Reading substitutions in a minibinder against a subtilisin inhibitor-like protein

The surface covered by this binder was a stretch of beta strands and adjoining loops on a subtilisin inhibitor-like protein from Actinomycetes, with aromatic and aliphatic side chains lying around an aspartate. All structures and outcomes here were computed, and none was checked by experiment.

Target sequence: MHANQLSGALLAALVGASALSGCSAQGNSESDAAGAAAVRFSSVTQTDAATACHLLAPQTASELEKGSGSCGRGLTAADPPAGGALRAVEVYGLDAIVRLDGDTVFLARFEKGWRVTAAGCTPQPNGPYECDIKGG

Starting binder, 89 residues: MTLREVLEALVQAMKEGKLEDPEVREEFKEEINKAMEPLSKEEAKKIIEEVLKEAKAEGEVDIQALVDLLIFAFAKKFGPQPGLKFNVN

This is the structural model for those sequences.
Amino acid sequence: MHANQLSGALLAALVGASALSGCSAQGNSESDAAGAAAVRFSSVTQTDAATACHLLAPQTASELEKGSGSCGRGLTAADPPAGGALRAVEVYGLDAIVRLDGDTVFLARFEKGWRVTAAGCTPQPNGPYECDIKGG
Amino acid sequence: MTLREVLEALVQAMKEGKLEDPEVREEFKEEINKAMEPLSKEEAKKIIEEVLKEAKAEGEVDIQALVDLLIFAFAKKFGPQPGLKFNVN
């Protein structure tokens, strides 16, 4: 019984159209993930503080809790700017800087994904970024 | 601690595998940022390049990972640095 001789001709060529995400190389994949994390954080900060807090690095969430009694209250008090659209993502290994229309967001890679280490950040002449939300 | 002292401690921590812990990495980035506070951009870059050259010559750490971490720390301290490279040769 040779019923299956045409299985190779079939749609295997269609399936193999791009086994590797060439248009999304590994670096692009991490860049997309870091950018998405920053946009998501910015978009929920004012309306879903619990979700926003889960997107923070542990040290950053802890600093907000120390300062305001809870992470959510700390986010509300910090009142970071609405970030808006993604403009640029720079990935440096396990760290990323994301520029949004209205904000600069710093992220680090943790076991389960990218987390925000600082946000509401404004560059300073000859000094560190001034950030409304930071880890220390 | 001076920037050089912090960077030497960072290299030692990398040799010991301690930077696999993300919280240790965050602590070092905070110490690096603090140690750069009294320095100009040029002074910090010079010290970073000196430590990178020494670490590369020893051959015991992932130089690319170290460079990436330090580019990030430098950009956070001094603002966006398009095309920033450290001379490690």
């Amino acid at each position: 019984m040779h019923a299956n001789q045409l299985s190779g001709a079939l749609l295997a060529a269609l399936v193999g159209a791009s086994a590797l995400s060439g248009c999304s190389a590994q670096g692009n994949s991490e860049s997309d993930a870091a950018g998405a994390a920053a946009v998501r954080f910015s978009s929920v900060t004012q309306t879903d503080a619990a979700t926003a807090c889960h997107l923070l690095a542990p040290q950053t969430a802890s600093e907000l809790e120390k300062g305001s009694g809870s992470c959510g209250r700390g986010l509300t008090a910090a009142d970071p700017p609405a970030g808006g659209a993604l403009r640029a993502v720079e990935v440096y290994g396990l760290d990323a800087i994301v520029r949004l229309d209205g904000d600069t967001v710093f992220l680090a890679r943790f076991e389960k994904g990218w987390r925000v280490t600082a946000a509401g950040c404004t560059p300073q002449p000859n000094g560190p970024y001034e950030c409304d939300i930071k880890g220390g | 601690m001076t920037l050089r002292e912090v960077l030497e401690a960072l290299v030692q921590a990398m040799k010991e595998g301690k930077l696999e812990d993300p919280e240790v990495r965050e602590e070092f980035k905070e110490e690096i940022n603090k140690a750069m506070e009294p320095l100009s951009k040029e002074e910090a870059k010079k010290i970073i390049e000196e430590v990178l050259k020494e670490a590369k010559a020893e051959g015991e750490v992932d130089i690319q990972a170290l460079v990436d971490l330090l580019i990030f720390a430098f950009a956070k301290k001094f603002g966006p640095q398009p095309g920033l490279k450290f001379n490690v040769n």

From the binder's second helix, Arg25 and Lys29 formed salt bridges with target Asp95, while Pro22 rested on target Phe110. From its fourth helix, Phe72 lay across target Tyr92, Asp95, Ala96, Ile97 and Phe106. Every substitution below was in the binder, and each variant was built on the current lead, initially the starting design.

On the first prediction, methionine in place of Arg25 made binding much weaker. Arginine had lain against target Leu94 while pairing with target Asp95. The variant could not be placed reliably, so blaming the missing charge is only an inference.

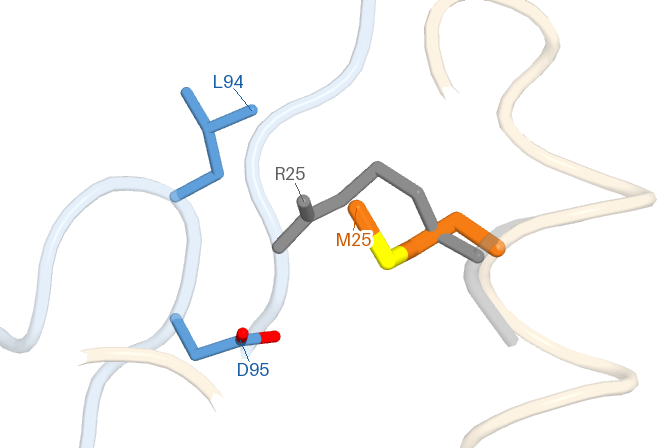
Methionine in place of Arg25, overlaid on the earlier pose near target Leu94 and Asp95, with the old side chain gray, the new one orange and target residues blue. Dashes in these pictures mark polar contacts in a single prediction; the text goes by what most predictions agree on, which may be fewer bonds.

Next came alanine in place of Glu23 with lysine in place of Arg25, a pair predicted to fall far short of the current lead. Glu23 had only grazed target Pro58. Lysine kept the positive charge, so arginine's reach or shape may have mattered, but with two changes and no trustworthy pose the cause stayed open.

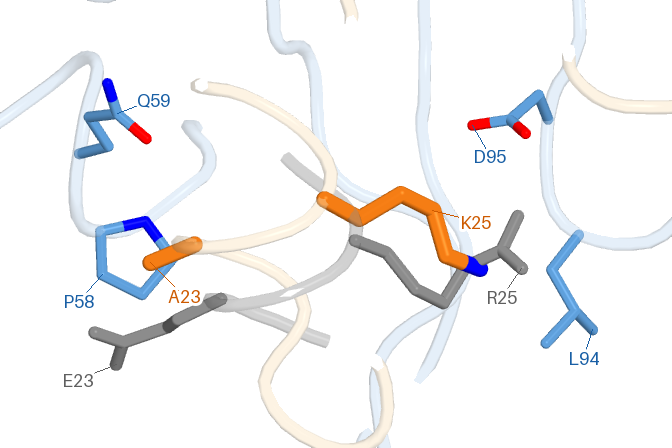
Lysine in place of Arg25 and alanine in place of Glu23, with target Pro58, Gln59, Leu94 and Asp95.

Consider aspartate in place of Glu26 with methionine in place of Ile71. Together they badly hurt predicted binding. Glu26 had sat near the like charge of target Asp95, and Ile71 against target Tyr92. No dependable complex emerged to explain the loss.

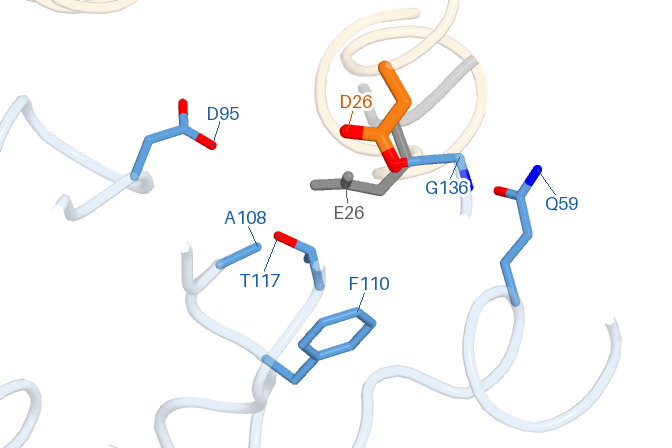
Aspartate in place of Glu26, with target Gln59, Asp95 and Phe110 among the surrounding residues.

Compared with the current lead, the binder carrying tyrosine in place of Lys76 showed a large gain in predicted affinity. Both side chains touched target Phe106, but a flat aromatic ring plausibly suited that nonpolar surface better than a flexible, charged chain. Binder Glu30 also picked up a contact with target Gly136. This variant became the current lead.

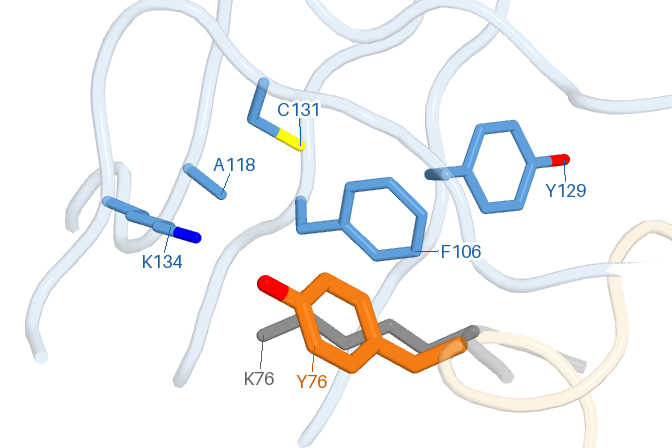
Tyrosine in place of Lys76, with target Phe106, Ala118, Tyr129 and Cys131.

Relative to that lead, a variant with isoleucine in place of Tyr76 and serine in place of Phe78 was expected to bind far worse. Ile76 still met target Phe106 and added a backbone hydrogen bond to target Tyr129, while Ser78 gave up a faint contact with target Gly127. Losing either ring could have been responsible, and the new bond did not compensate.

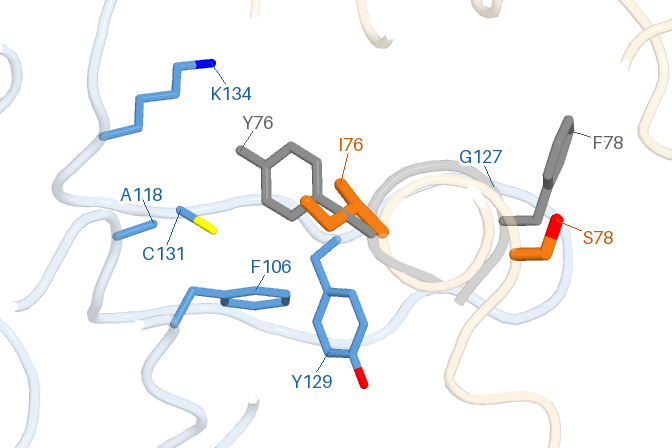
Isoleucine in place of Tyr76 and serine in place of Phe78, with target Phe106, Gly127 and Tyr129.

As modelled, glutamate in place of Leu69 weakened binding. Leucine had brushed target Asp95, whereas glutamate held no lasting contact, and the binder's contacts with target Pro58 and Gly93 disappeared. Another negative charge near that aspartate may have been unwelcome.

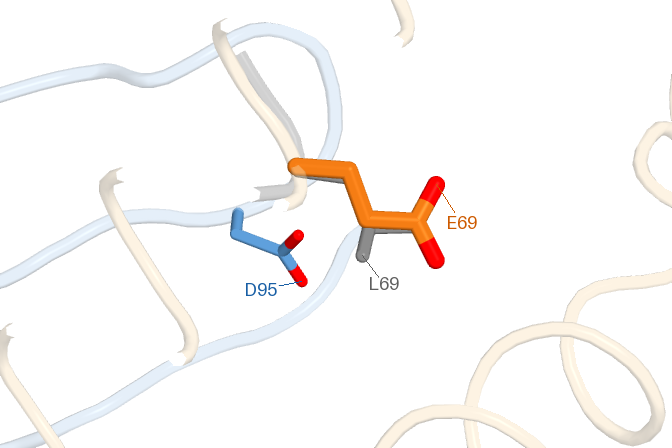
Glutamate in place of Leu69, with target Asp95.

Then came glutamine in place of both Glu30 and Ala75, which outperformed the current lead in predicted binding. Gln30 kept a hydrogen bond to target Gln59 but let go of target Gly136. Where alanine had scarcely reached the surface, Gln75 hydrogen-bonded to target Tyr92 and leaned on target Ile97. That extra reach is an attractive explanation, although neither substitution was tested alone. Both were carried forward.

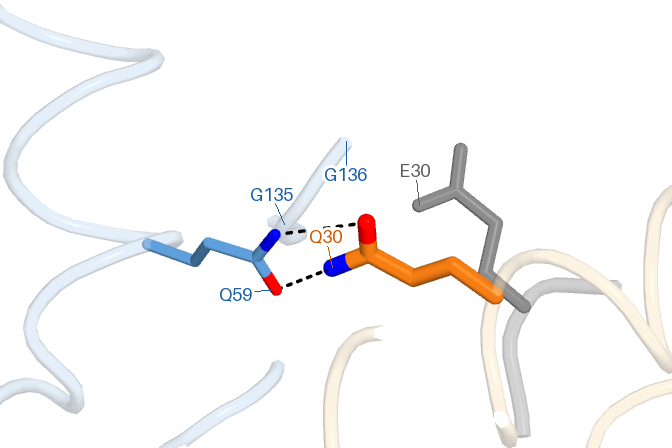
Glutamine in place of Glu30, with target Gln59, Gly135 and Gly136.

Take histidine in place of Gln30 with valine in place of Pro80. These hurt binding in the model. His30 traded the hydrogen bond to target Gln59 for contact with target Gly136. In the loop after the fourth helix, proline had nestled against target Pro123 and Tyr129, and valine held neither. Either loss could have outweighed a new hydrogen bond from binder Gln81 to target Tyr92.

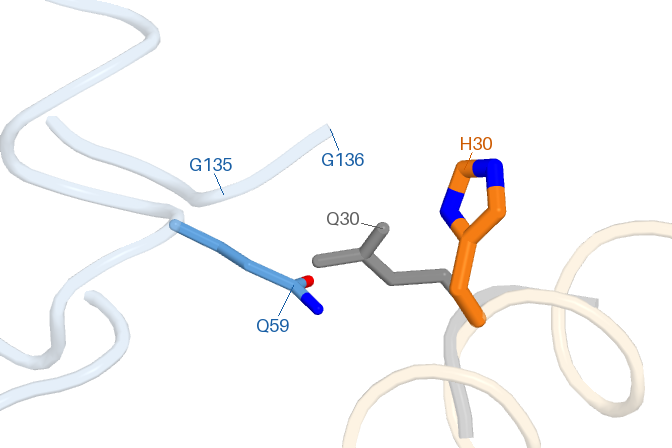
Histidine in place of Gln30, with target Gln59, Gly135 and Gly136.

Against the current lead, the binder with phenylalanine in place of Pro22 and methionine in place of Phe72 showed a large loss of computed affinity. Phe22 touched more of the target than proline had, adding target Gln59, Ala108 and Thr117, but binder Gln30 lost its hydrogen bond. Met72 kept most of the old contacts and missed target Ala96. Added bulk may have disturbed the second helix, or methionine may have fitted the strands less snugly than a ring.

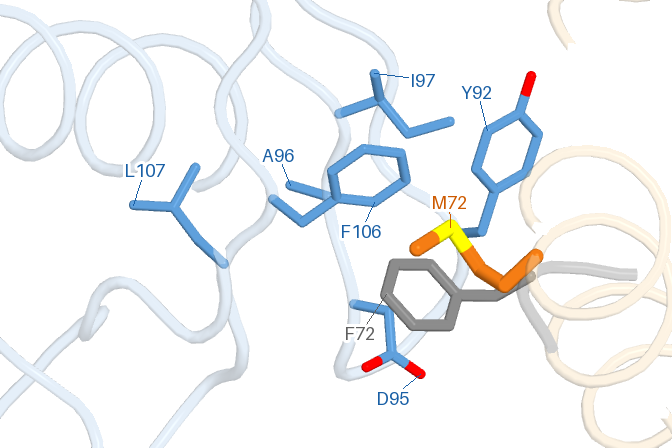
Methionine in place of Phe72, with target Tyr92, Asp95, Ala96, Ile97 and Phe106.

With lysine in place of Pro22 and phenylalanine in place of Arg25, the design was expected to bind much worse than the current lead. Lys22 stayed on target Phe110 and hydrogen-bonded to the backbone of target Arg109. Phe25 preserved the contact with target Leu94 but could not form the salt bridge, suggesting that nonpolar contact alone was insufficient there.

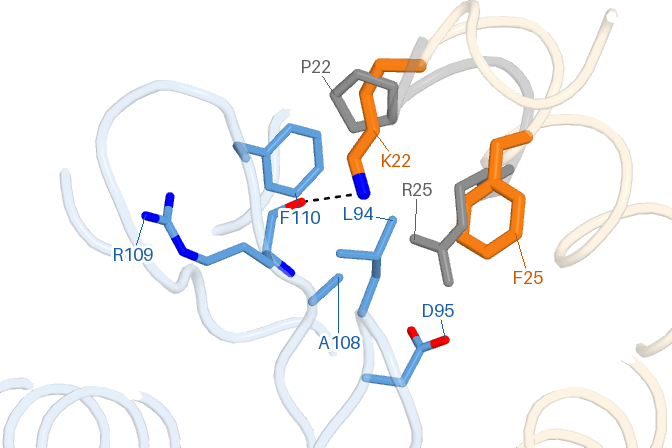
Lysine in place of Pro22 and phenylalanine in place of Arg25, with target Leu94, Asp95, Arg109 and Phe110.

By prediction, tryptophan in place of Arg25 with isoleucine in place of Tyr76 made binding far weaker. This removed both a charge partner for target Asp95 and the ring on target Phe106. The resulting placement was too uncertain to say what the new side chains did.

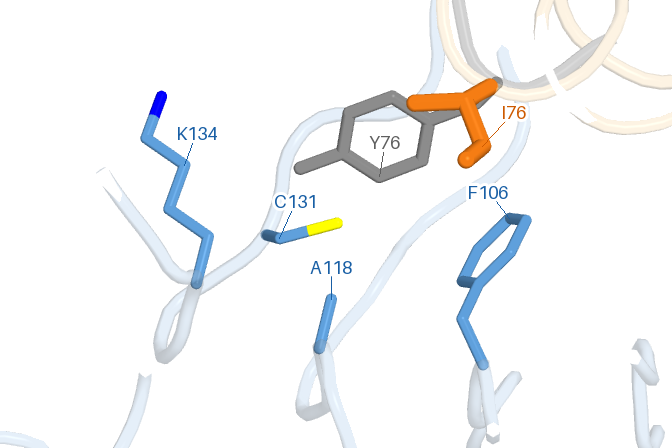
Isoleucine in place of Tyr76, overlaid on the earlier pose, with target Phe106, Ala118, Cys131 and Lys134.

Another variant carried glutamate in place of Asp68 and tyrosine in place of Leu69, and it roughly matched the current lead in predicted binding. Glu68 remained against target Tyr92 and reached the backbone of target Gly93 with a hydrogen bond. Tyr69, like leucine, only skimmed target Asp95, so that position seemed able to accept an uncharged ring. Neither substitution was kept.

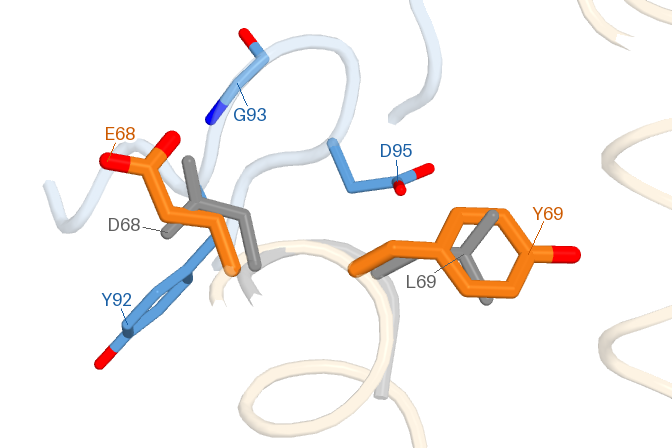
Glutamate in place of Asp68 and tyrosine in place of Leu69, with target Tyr92, Gly93 and Asp95.

Now consider histidine in place of Lys29 with methionine in place of Tyr76. The pair reduced modelled binding. Histidine, usually neutral, offered target Asp95 a hydrogen bond where lysine had made a salt bridge, and Met76 touched target Phe106 without a ring. Both contacts survived, perhaps in less favorable forms.

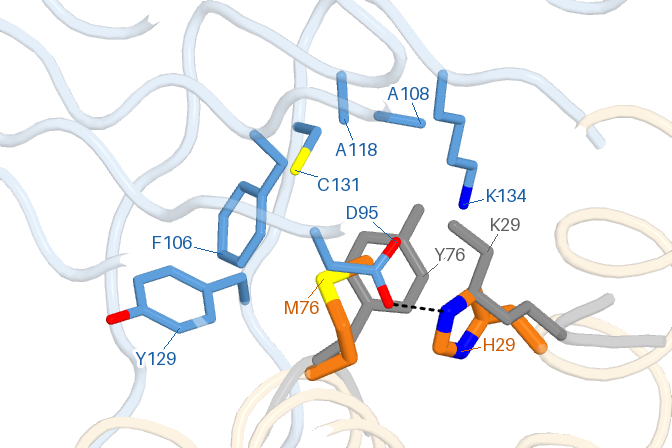
Methionine in place of Tyr76 and histidine in place of Lys29, with target Asp95, Phe106 and Tyr129.

In comparison to the current lead, tyrosine in place of both Arg25 and Glu27 brought a steep drop in predicted affinity. Tyr25 touched target Leu94 and hydrogen-bonded to target Asp95, apparently a poor exchange for a charge pair. Tyr27 lost glutamate's marginal contact with target Gln59, and binder Phe72 slipped off target Ala96.

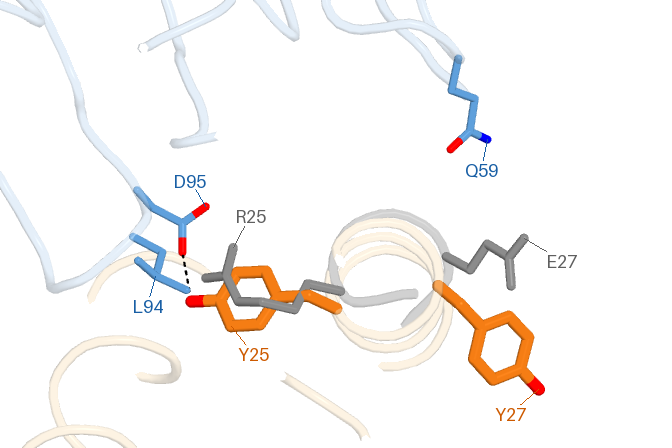
Tyrosine in place of Arg25 and Glu27, with target Gln59, Leu94 and Asp95.

Relative to the current lead, the variant with phenylalanine in place of Tyr76 and histidine in place of Lys77 was expected to bind better. Phe76 kept target Phe106, added target Pro128 and Cys131, and made a backbone hydrogen bond with target Tyr129. His77 settled on target Pro128, which lysine had hardly reached. Dropping the hydroxyl may have let the ring sit closer to this loop, but the credit belongs to the pair, and both entered the current lead.

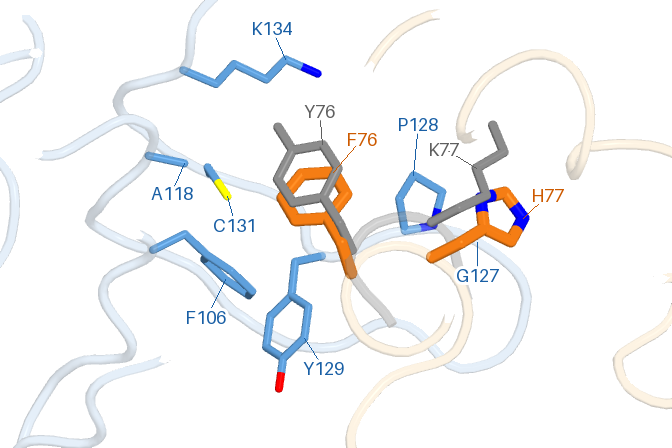
Phenylalanine in place of Tyr76 and histidine in place of Lys77, with target Phe106, Pro128, Tyr129 and Cys131.

As computed, arginine in place of Glu23 with aspartate in place of Glu27 left binding about the same. Arg23 stayed on target Pro58, and both new residues hydrogen-bonded with target Gln59 while binder Gln30 ceased to. The exchanges may simply have cancelled, and the lead was unchanged.

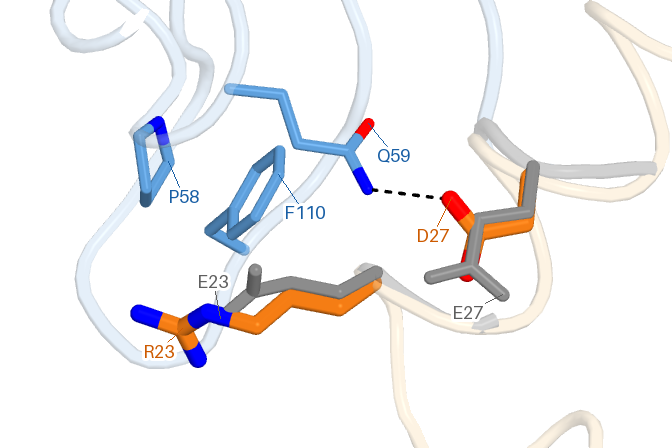
Arginine in place of Glu23 and aspartate in place of Glu27, with target Pro58, Gln59 and Phe110.

Next was the binder carrying leucine in place of both Glu26 and Phe76, which greatly underperformed the current lead in predicted binding. Leu26 removed a like charge near target Asp95 and touched target Gln59. Leu76 retained target Phe106 and the backbone hydrogen bond but lost target Pro128 and Cys131. This again pointed to the ring, though Leu26 could have contributed.

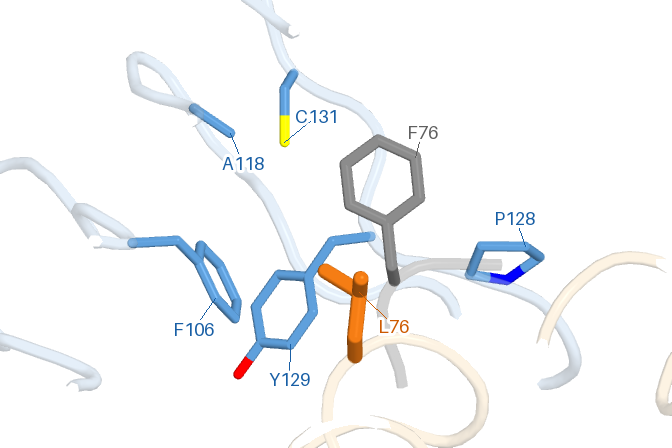
Leucine in place of Phe76, with target Phe106, Pro128, Tyr129 and Cys131.

The best design overall had glutamine in place of Glu30 and Ala75, phenylalanine in place of Lys76, and histidine in place of Lys77. Its interface was modelled with confidence, and it was predicted to bind far better than the start.

Final sequence: MTLREVLEALVQAMKEGKLEDPEVREEFKQEINKAMEPLSKEEAKKIIEEVLKEAKAEGEVDIQALVDLLIFAFQFHFGPQPGLKFNVN

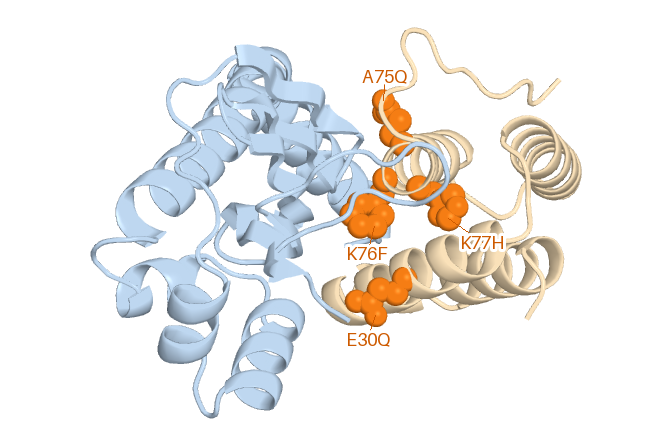
The whole final complex, with the target pale blue, the binder pale orange and side chains that differ from the start as orange spheres.

For this target, the predictions favored an aromatic ring at binder position 76 against target Phe106, with binder Phe72 spread across the neighboring strands. They also favored binder Arg25 and Lys29 beside target Leu94 and Asp95, although only the lysine retained its salt bridge in the final model. Around those, on evidence from paired substitutions, they favored binder Gln75 at target Tyr92, binder Gln30 at target Gln59, and binder His77 and Pro80 along the target's loop. The things to avoid were replacing Arg25, putting a nonaromatic side chain at position 76, and adding an acid at position 69. Extra hydrogen bonds elsewhere did not rescue variants that gave up the arginine or the ring.